User: The target is a MEKHLA domain-containing protein from Nitrospira sp.

Target sequence: MESRPWSEPCIVEWSHRLMESYHYWIGQDLIDRAGDRKAQALRLFEASVVVVSHGVESDPILNYGNQGALDLWELSWEEFIQTPSRLTAEADDRTERRRMLEQAKLTGYFDGYRGVRISSTGKRFLVEQAVIWNVIDPAGHRIGQAAMFSQWSYLG

Starting minibinder: PPSPMSREMMRALRKIANVLLRALMEAEEEQEEDGGNEELEEIIEILQRMIQIIIELLERLQQ

Modelled complex:
């Protein structure tokens, strides 16, 4: 049985929140918004850009990754959505970088994020212009945080 | 609900914050490379204060 996580009703709804929130903060569409929500969810899942997100809980767990994200982190969907977000980044103990990310939550988005990520097999890669944005519900409450990037460079 | 003028101001303030966050990231990376430049440390502190001011303005405009 082939997994089609993008077609699950809750994932279709979350994909809609990702795309609506991106437009709200950035003023551009994350992907082409043609078709119904299910068509858009498929398009997001198959997009050439990498998209990931997590919720707002303490020590958040990843709750979405499109096909590009699953390939890059070398995880199945089931593994991805059980992975703490902190494990996908290089251990960075600098308080200043963490403070900057908290400030970005308060301003809504940051479109120049640069950081090193680590796949499940230990491959390190640099992301140089990630867009990070708050995922919001229709009432404007933050329900998660997402990132999108289109290019990365593997580090030795 | 925010007035149309408030919405326009918030949009502009978010863009300013975005530029300041980019500058802050570059400055902090430079300090990591150089191992503690006093002038750069002062610039980082100023950028952090400017960002905090923007956050406060956004909060007031949202009510």
């Amino acid at each position: 049985m082939e997994s089609r996580p993008w077609s699950e009703p809750c994932i279709v709804e979350w994909s809609h929140r990702l795309m609506e929130s991106y437009h709200y903060w950035i003023g551009q569409d994350l992907i082409d918004r043609a078709g119904d929500r299910k068509a858009q969810a498929l398009r997001l899942f198959e997009a050439s850009v990498v998209v990931v997100s997590h919720g707002v809980e303490s020590d958040p767990i990843l709750n979405y990754g499109n096909q590009g994200a699953l390939d890059l982190w070398e995880l199945s969907w089931e593994e991805f959505i059980q992975t703490p977000s902190r494990l996908t980044a290089e251990a960075d103990d600098r308080t200043e970088r963490r403070r900057m990310l908290e400030q970005a939550k308060l301003t809504g988005y940051f479109d120049g994020y640069r950081g090193v990520r680590i796949s499940s097999t230990g491959k390190r890669f640099l992301v140089e212009q990630a867009v990070i944005w708050n995922v919001i519900d229709p009432a404007g409450h933050r329900i998660g945080q997402a990132a999108m990037f289109s290019q990365w460079s593997y580090l030795g | 609900p925010p007035s149309p003028m408030s919405r326009e101001m918030m949009r502009a303030l978010r863009k300013i914050a975005n530029v300041l966050l980019r500058a802050l990231m570059e400055a902090e990376e430079e300090q990591e490379e150089d191992g503690g430049n006093e002038e750069l440390e002062e610039i980082i502190e100023i950028l952090q204060r400017m960002i905090q001011i923007i956050i406060e303005l956004l909060e007031r405009l949202q009510q």

Expert: All structures and binding effects here are computed from a model of the interface, not measured.

User: What does R22Y/M25K do to the binder?

Expert: Both positions are in helix 1. Arg22 forms a salt bridge and a backbone hydrogen bond with target Asp111, while Met25 rests against target Met100, Phe110, Tyr113 and Arg114. Computed binding goes down sharply, leaving no reliable bound arrangement. Tyrosine cannot keep the salt bridge, and lysine brings positive charge near target Arg114, so either could be responsible. The starting sequence remains the working design.

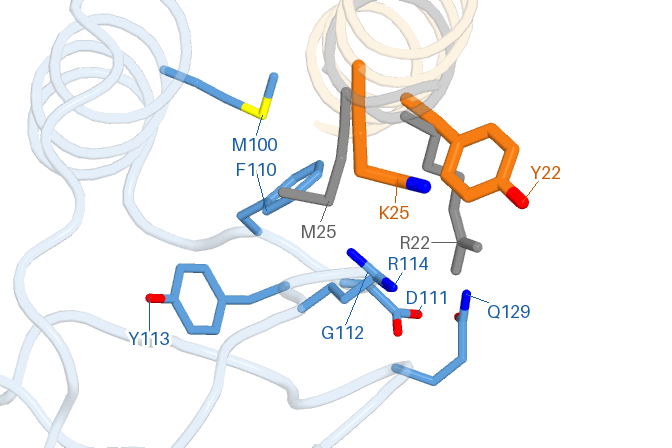
R22Y/M25K near target Met100, Phe110, Asp111 and Arg114, with old side chains gray, new ones orange and target residues blue. Only one of the repeated predictions is pictured each time, with dashes for its possible hydrogen bonds; the text goes by what most predictions agree on, which may be fewer bonds.

User: What about I55H/L58N, in helix 2?

Expert: Ile55 touches target Gln103, Leu106 and Thr107, and Leu58 also meets Thr107. This step is predicted to impair binding and is dropped. His55 reaches only target Leu106, and Asn58 has no lasting partner. The polar replacements probably cover this target helix less well.

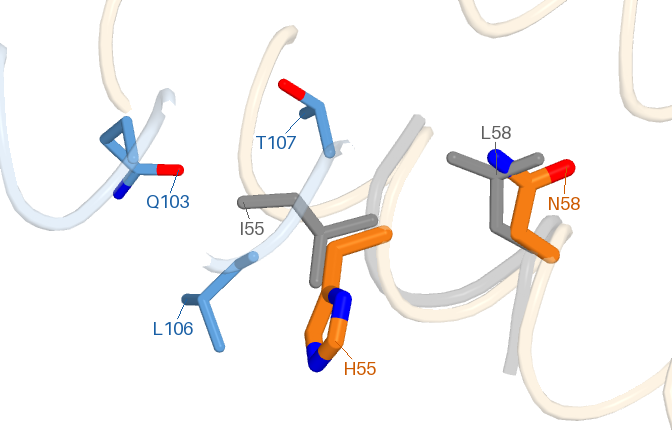
I55H/L58N beside target Gln103, Leu106 and Thr107.

User: How does K15Y/A17S fare?

Expert: Lys15 only grazes target Tyr109, and Ala17 sits against target Thr107. The variant scores below the working design. Tyr15 remains peripheral, while Ser17 hydrogen-bonds to target Gln103. The binder shifts, gaining some contacts but losing its packing against target Ala104 and Tyr113, which may outweigh the new hydrogen bonds.

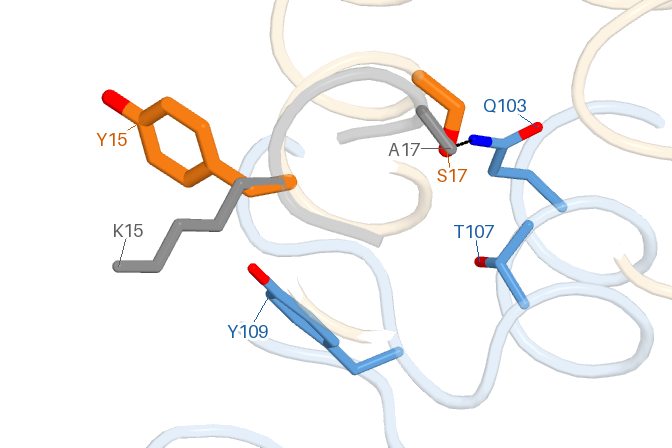
K15Y/A17S with target Gln103, Thr107 and Tyr109.

User: And A17Q/I51K?

Expert: Ala17 contacts target Thr107, and Ile51 in helix 2 leans on target Gln103. The modelled interaction gets much weaker, and the binder cannot be placed with confidence. Glutamine may crowd the alanine's space, or lysine may be a poor stand-in for isoleucine's nonpolar surface.

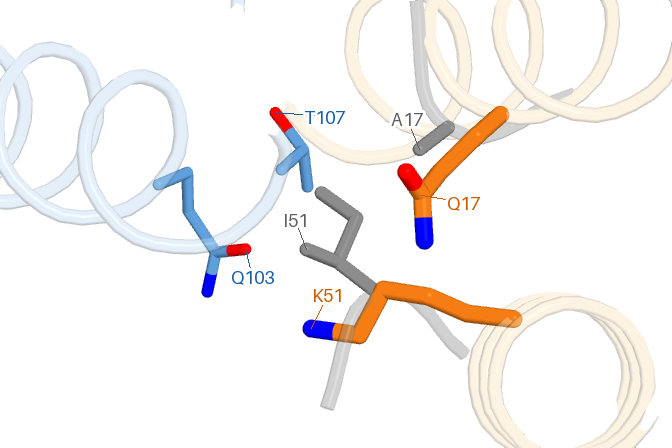
A17Q/I51K next to target Gln103 and Thr107.

User: What happens with E29Q/I55V?

Expert: Glu29 in helix 1 forms salt bridges with target Arg97 and Arg114, and Ile55 lies across target Gln103, Leu106 and Thr107. The pair is predicted to be severely damaging, with no dependable complex to inspect. Both substitutions look mild, but one removes a charge facing two arginines and the other trims a packing side chain. Either loss could matter.

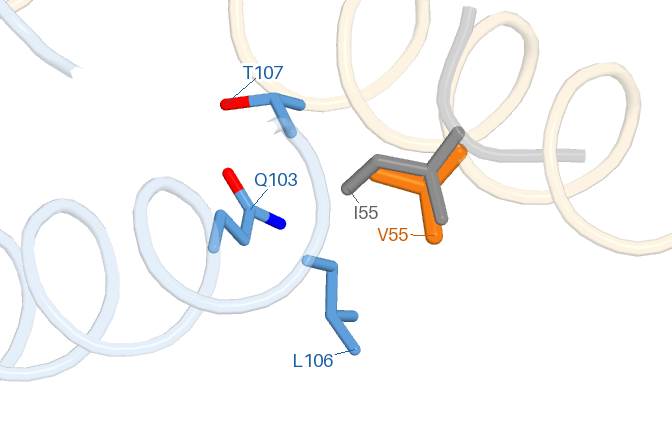
I55V against target Gln103, Leu106 and Thr107.

User: What does L21M/Q48D do?

Expert: Leu21 in helix 1 touches target Ala104 and Phe110, while Gln48 in helix 2 only brushes target Glu96, Arg99 and Gln103. Computed binding goes up, and this becomes the working design. Met21 keeps leucine's partners and adds target Met100 and Gln103. Asp48 makes a salt bridge with target Arg99 and a hydrogen bond to Gln103. The longer, flexible methionine may fill the largely nonpolar patch better while aspartate complements the arginine, though their contributions cannot be separated.

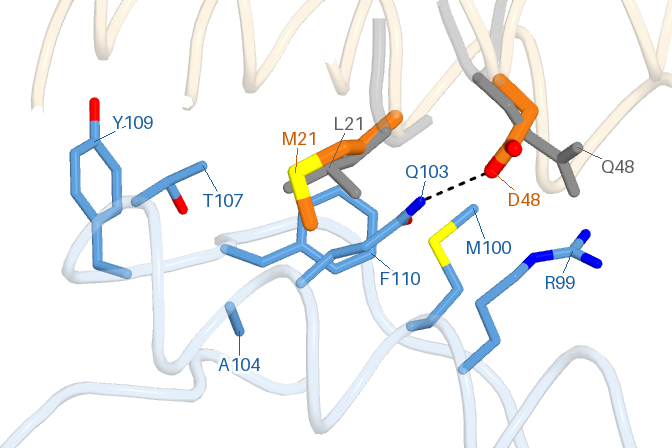
L21M/Q48D among target Arg99, Met100, Gln103, Ala104 and Phe110.

User: From there, how does N18I/E28Y compare?

Expert: Asn18 hydrogen-bonds to the target's loop backbone at Tyr109 and Asp111. Glu28 pairs with target Arg99 but also lies near the like-charged Glu96. The variant scores far below the working design and has no trustworthy placement. Isoleucine's side chain cannot form hydrogen bonds, which plausibly loosens the hold on the loop, and the bulky, uncharged tyrosine may add to the cost.

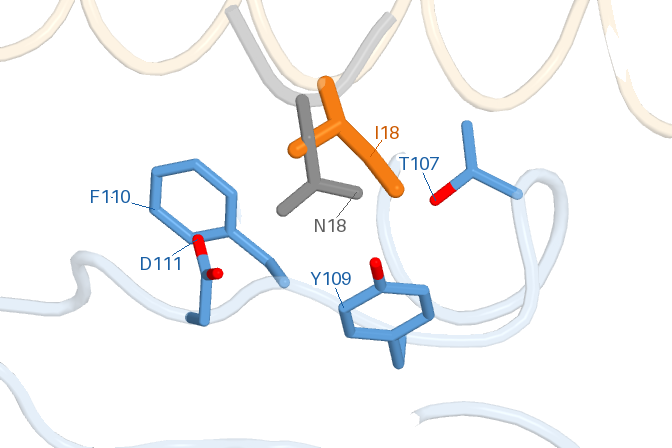
N18I beside target Tyr109, Phe110 and Asp111.

User: What about A17G/L24I?

Expert: In helix 1, Ala17 meets target Thr107 and Leu24 meets target Met100. This step is predicted to impair binding greatly, leaving the new contacts uncertain. Glycine removes a methyl group, isoleucine branches closer to the backbone, and both favor a helix less than the residues they replace. Packing and helix stability could therefore both suffer.

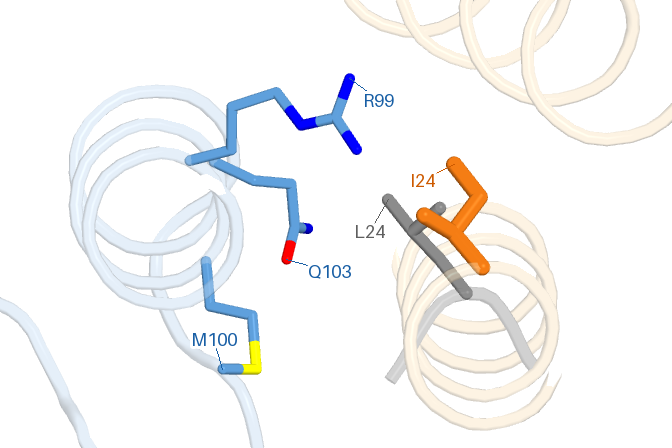
L24I near target Arg99, Met100 and Gln103.

User: And R14H/L58Y?

Expert: Arg14 in helix 1 lies against target Trp25 and Thr107 and hydrogen-bonds to the latter's backbone. Leu58 touches the same threonine. Computed binding goes down steeply, and no convincing complex emerges. Histidine may be too short to reproduce arginine's contacts, while tyrosine may be too large for leucine's place.

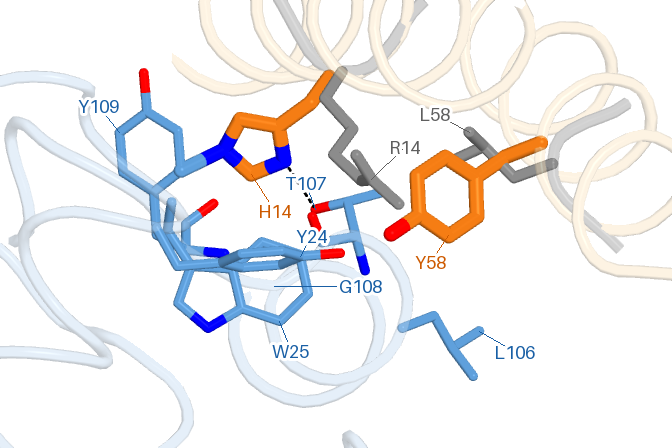
R14H/L58Y with target Trp25, Leu106 and Thr107.

User: How does R14K/A17I turn out?

Expert: Arg14 spans target Trp25 and Thr107, and Ala17 also touches Thr107. The modelled interaction gets far weaker, with no well-defined binding position. Lysine keeps the charge but lacks the flat guanidinium group that suits aromatic packing and hydrogen bonding. Alternatively, isoleucine may simply be too bulky at position 17.

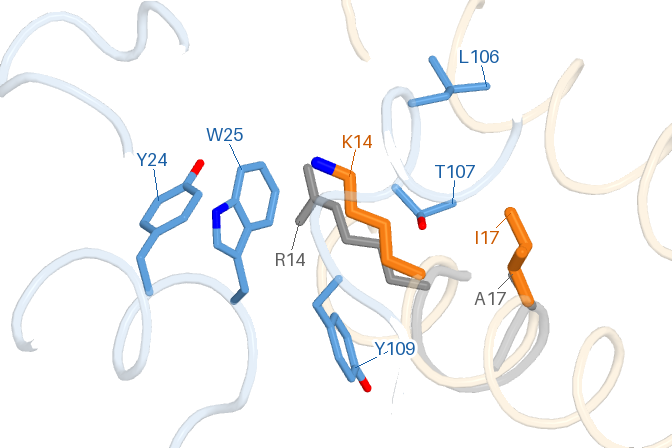
R14K/A17I near target Trp25, Thr107 and Tyr109.

User: What is the effect of R14T/L58T?

Expert: Both original residues contact target Thr107, with Arg14 also reaching target Trp25. The combination is predicted to be highly damaging, and its contacts cannot be read reliably. Threonine is shorter than either residue and less suited to a helix, so it probably leaves this end of the interface poorly filled.

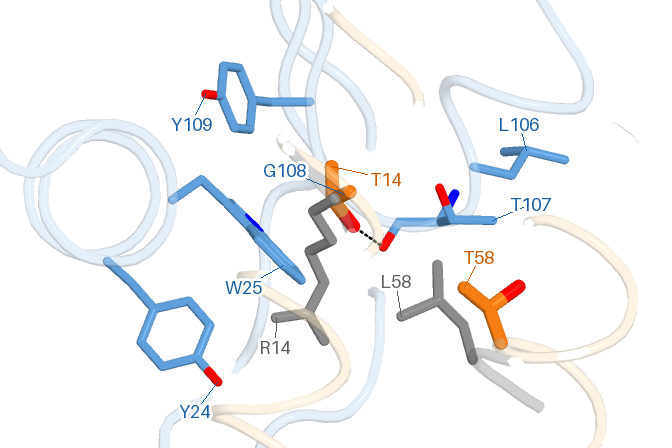
R14T/L58T beside target Trp25, Leu106 and Thr107.

User: What about M25L/E28N?

Expert: Met25 touches target Met100, Phe110, Tyr113 and Arg114, while Glu28 sits by target Glu96 and Arg99. This step is predicted to be tolerated, with about the same binding, and the working design stays as it is. Leu25 keeps only target Met100, and Asn28 only target Glu96. Relief of charge repulsion might offset the lost packing and salt bridge, but the contacts do not settle this.

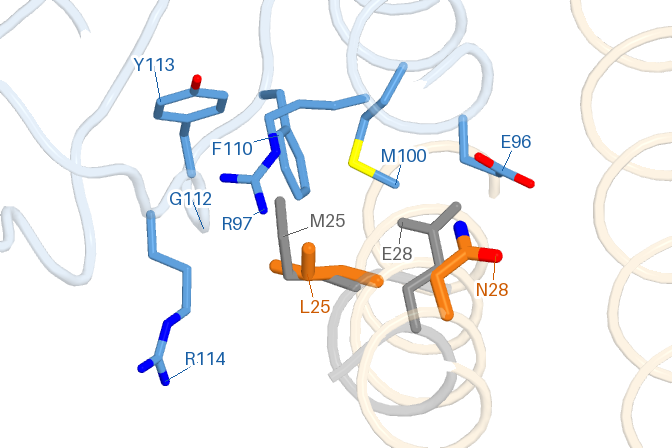
M25L/E28N among target Glu96, Met100, Phe110, Tyr113 and Arg114.

User: And M21E/R22K?

Expert: Met21 nestles among target Met100, Gln103, Ala104 and Phe110. Arg22 touches target Phe110 and pairs with Asp111. The variant scores far below the working design, without a credible bound structure. Burying glutamate's charge in a mostly nonpolar patch is probably costly, and lysine may not reproduce arginine's hydrogen-bonding geometry.

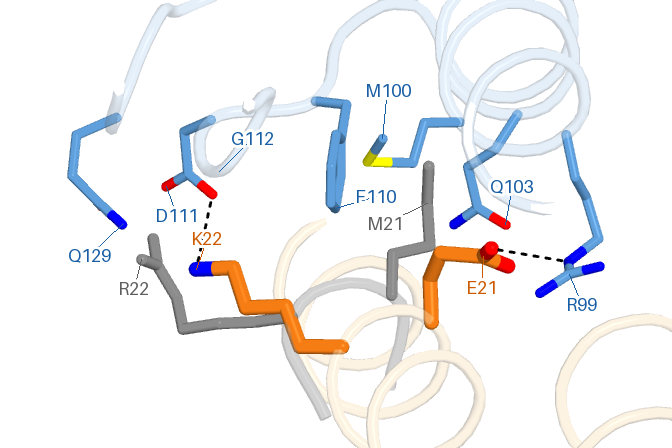
M21E/R22K with target Met100, Gln103, Phe110 and Asp111.

User: How does R14K/A17L fare?

Expert: Arg14 contacts target Trp25 and the Thr107 backbone, and Ala17 rests on that threonine. Computed binding goes down heavily, and the binder's position is unresolved. Leucine may crowd position 17, as isoleucine might. Both of those steps include R14K, however, so losing the arginine could equally explain them.

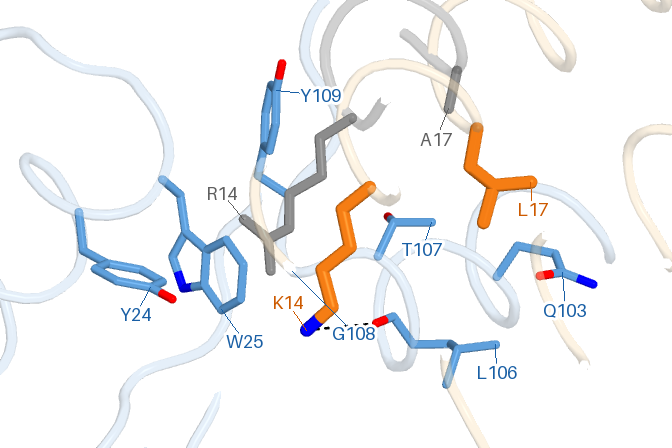
R14K/A17L near target Trp25, Gln103, Thr107 and Tyr109.

User: What happens with M25Q/E29D?

Expert: Met25 lies against target Met100, Phe110, Tyr113 and Arg114. In the working design, Glu29 forms a salt bridge only with target Arg114. The pair is predicted to improve binding and is carried forward. Gln25 gives up target Met100 but keeps the other partners and hydrogen-bonds to the target backbone at Gly112 and Arg114. Asp29 pairs with both target Arg97 and Arg114. Glutamine likely offers methionine's reach plus an amide that satisfies exposed backbone groups, and the shorter acid may sit better between the arginines. Either or both could supply the gain.

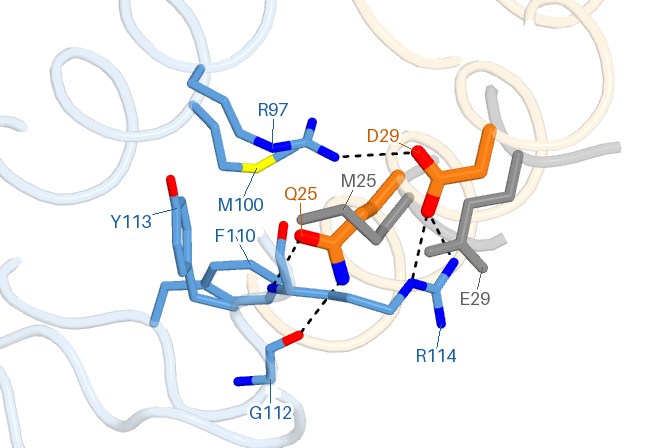
M25Q/E29D beside target Arg97, Phe110, Gly112, Tyr113 and Arg114.

User: What does E28L/I55K do?

Expert: Glu28 pairs with target Arg99 close to Glu96, and Ile55 covers target Leu106 and Thr107. The modelled interaction gets weaker, so neither substitution is kept. Leu28 touches target Arg97 but forms no salt bridge, and Lys55 retains only target Leu106. Since an earlier pair tolerates losing the charge at position 28, poorer packing at 55 is a plausible cause, though it is not isolated.

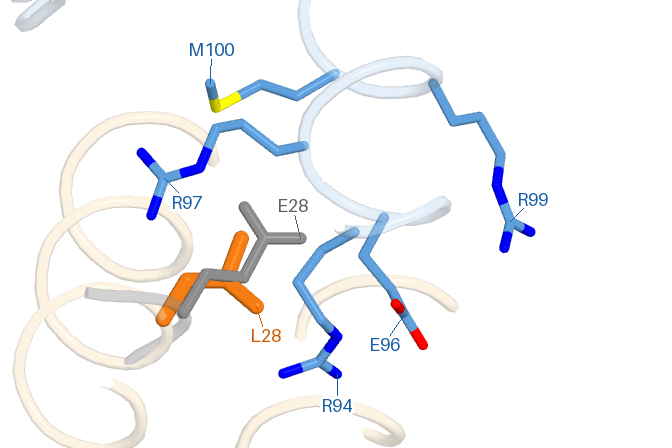
E28L near target Glu96, Arg97 and Arg99.

User: And M5E/E32R?

Expert: Both are in helix 1, where Met5 has no consistent target partner and Glu32 sits near the negatively charged target Asp93 and Glu96. This step is predicted to be advantageous and joins the working design. Arg32 lies against target Glu96 and forms a salt bridge with it, while Glu5 still has no regular contact. Turning repulsion into attraction is the likely explanation, although an indirect effect of M5E cannot be excluded.

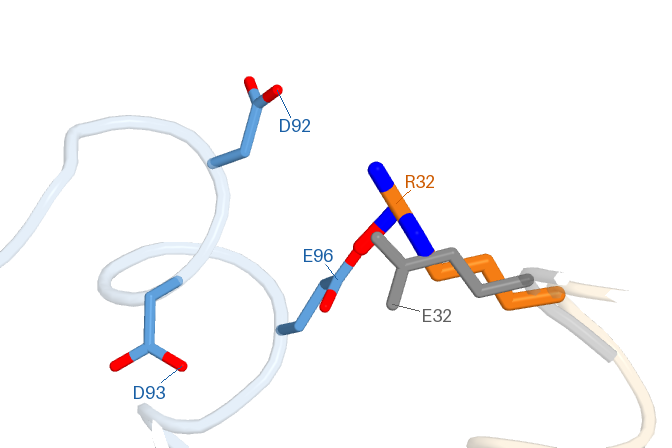
E32R with target Asp92, Asp93 and Glu96.

User: Which design is best overall?

Expert: The one carrying M5E/L21M/M25Q/E29D/E32R/Q48D scores far above the start in predicted binding, and its interface is modelled with confidence.

Final sequence: PPSPESREMMRALRKIANVLMRALQEAEDEQREDGGNEELEEIIEILDRMIQIIIELLERLQQ

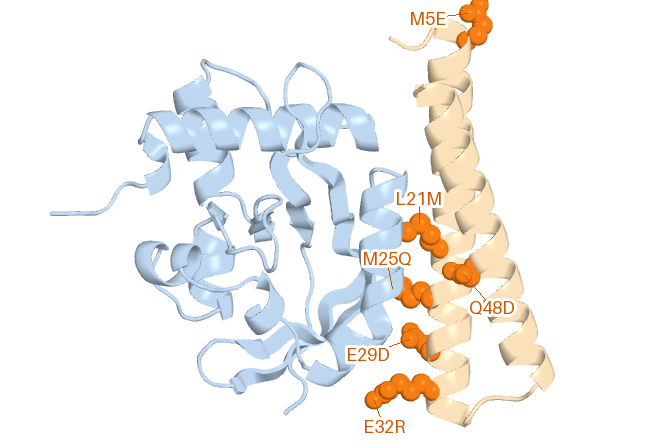
The whole final complex, with the target pale blue, the binder pale orange and side chains that differ from the start as orange spheres.

User: What does this target want from a binder?

Expert: The predictions favor a nonpolar center flanked by hydrogen bonds and matched charges, though paired substitutions make each position's preference an inference. At the center, a flexible hydrophobic residue like binder Met21 fits against target Met100, Ala104 and Phe110. Binder Leu24, Ile51 and Ile55 extend the packing along the target helix from Met100 to Thr107.

Along the target's loop and adjoining strand, the favored side chains hydrogen-bond to backbone: binder Arg14 to Thr107, Asn18 to Tyr109 and Asp111, and Gln25 to Gly112 and Arg114. Binder Arg14 also covers target Trp25.

Charge is best matched locally. Aspartates at binder positions 29 and 48 face the target's Arg97, Arg114 and Arg99, supported by binder Glu26 and Glu28. Arginines at binder positions 22 and 32 face target Asp111 and Glu96.

The predictions argue against putting charge at binder position 21, lysine at 25 or 51, a neutral residue at 29, or a smaller or polar one at 55. They also favor keeping Ala17 along with Arg14, Asn18, Arg22 and Leu58, since every step that replaces one lowers computed binding, even when lysine preserves an arginine's charge.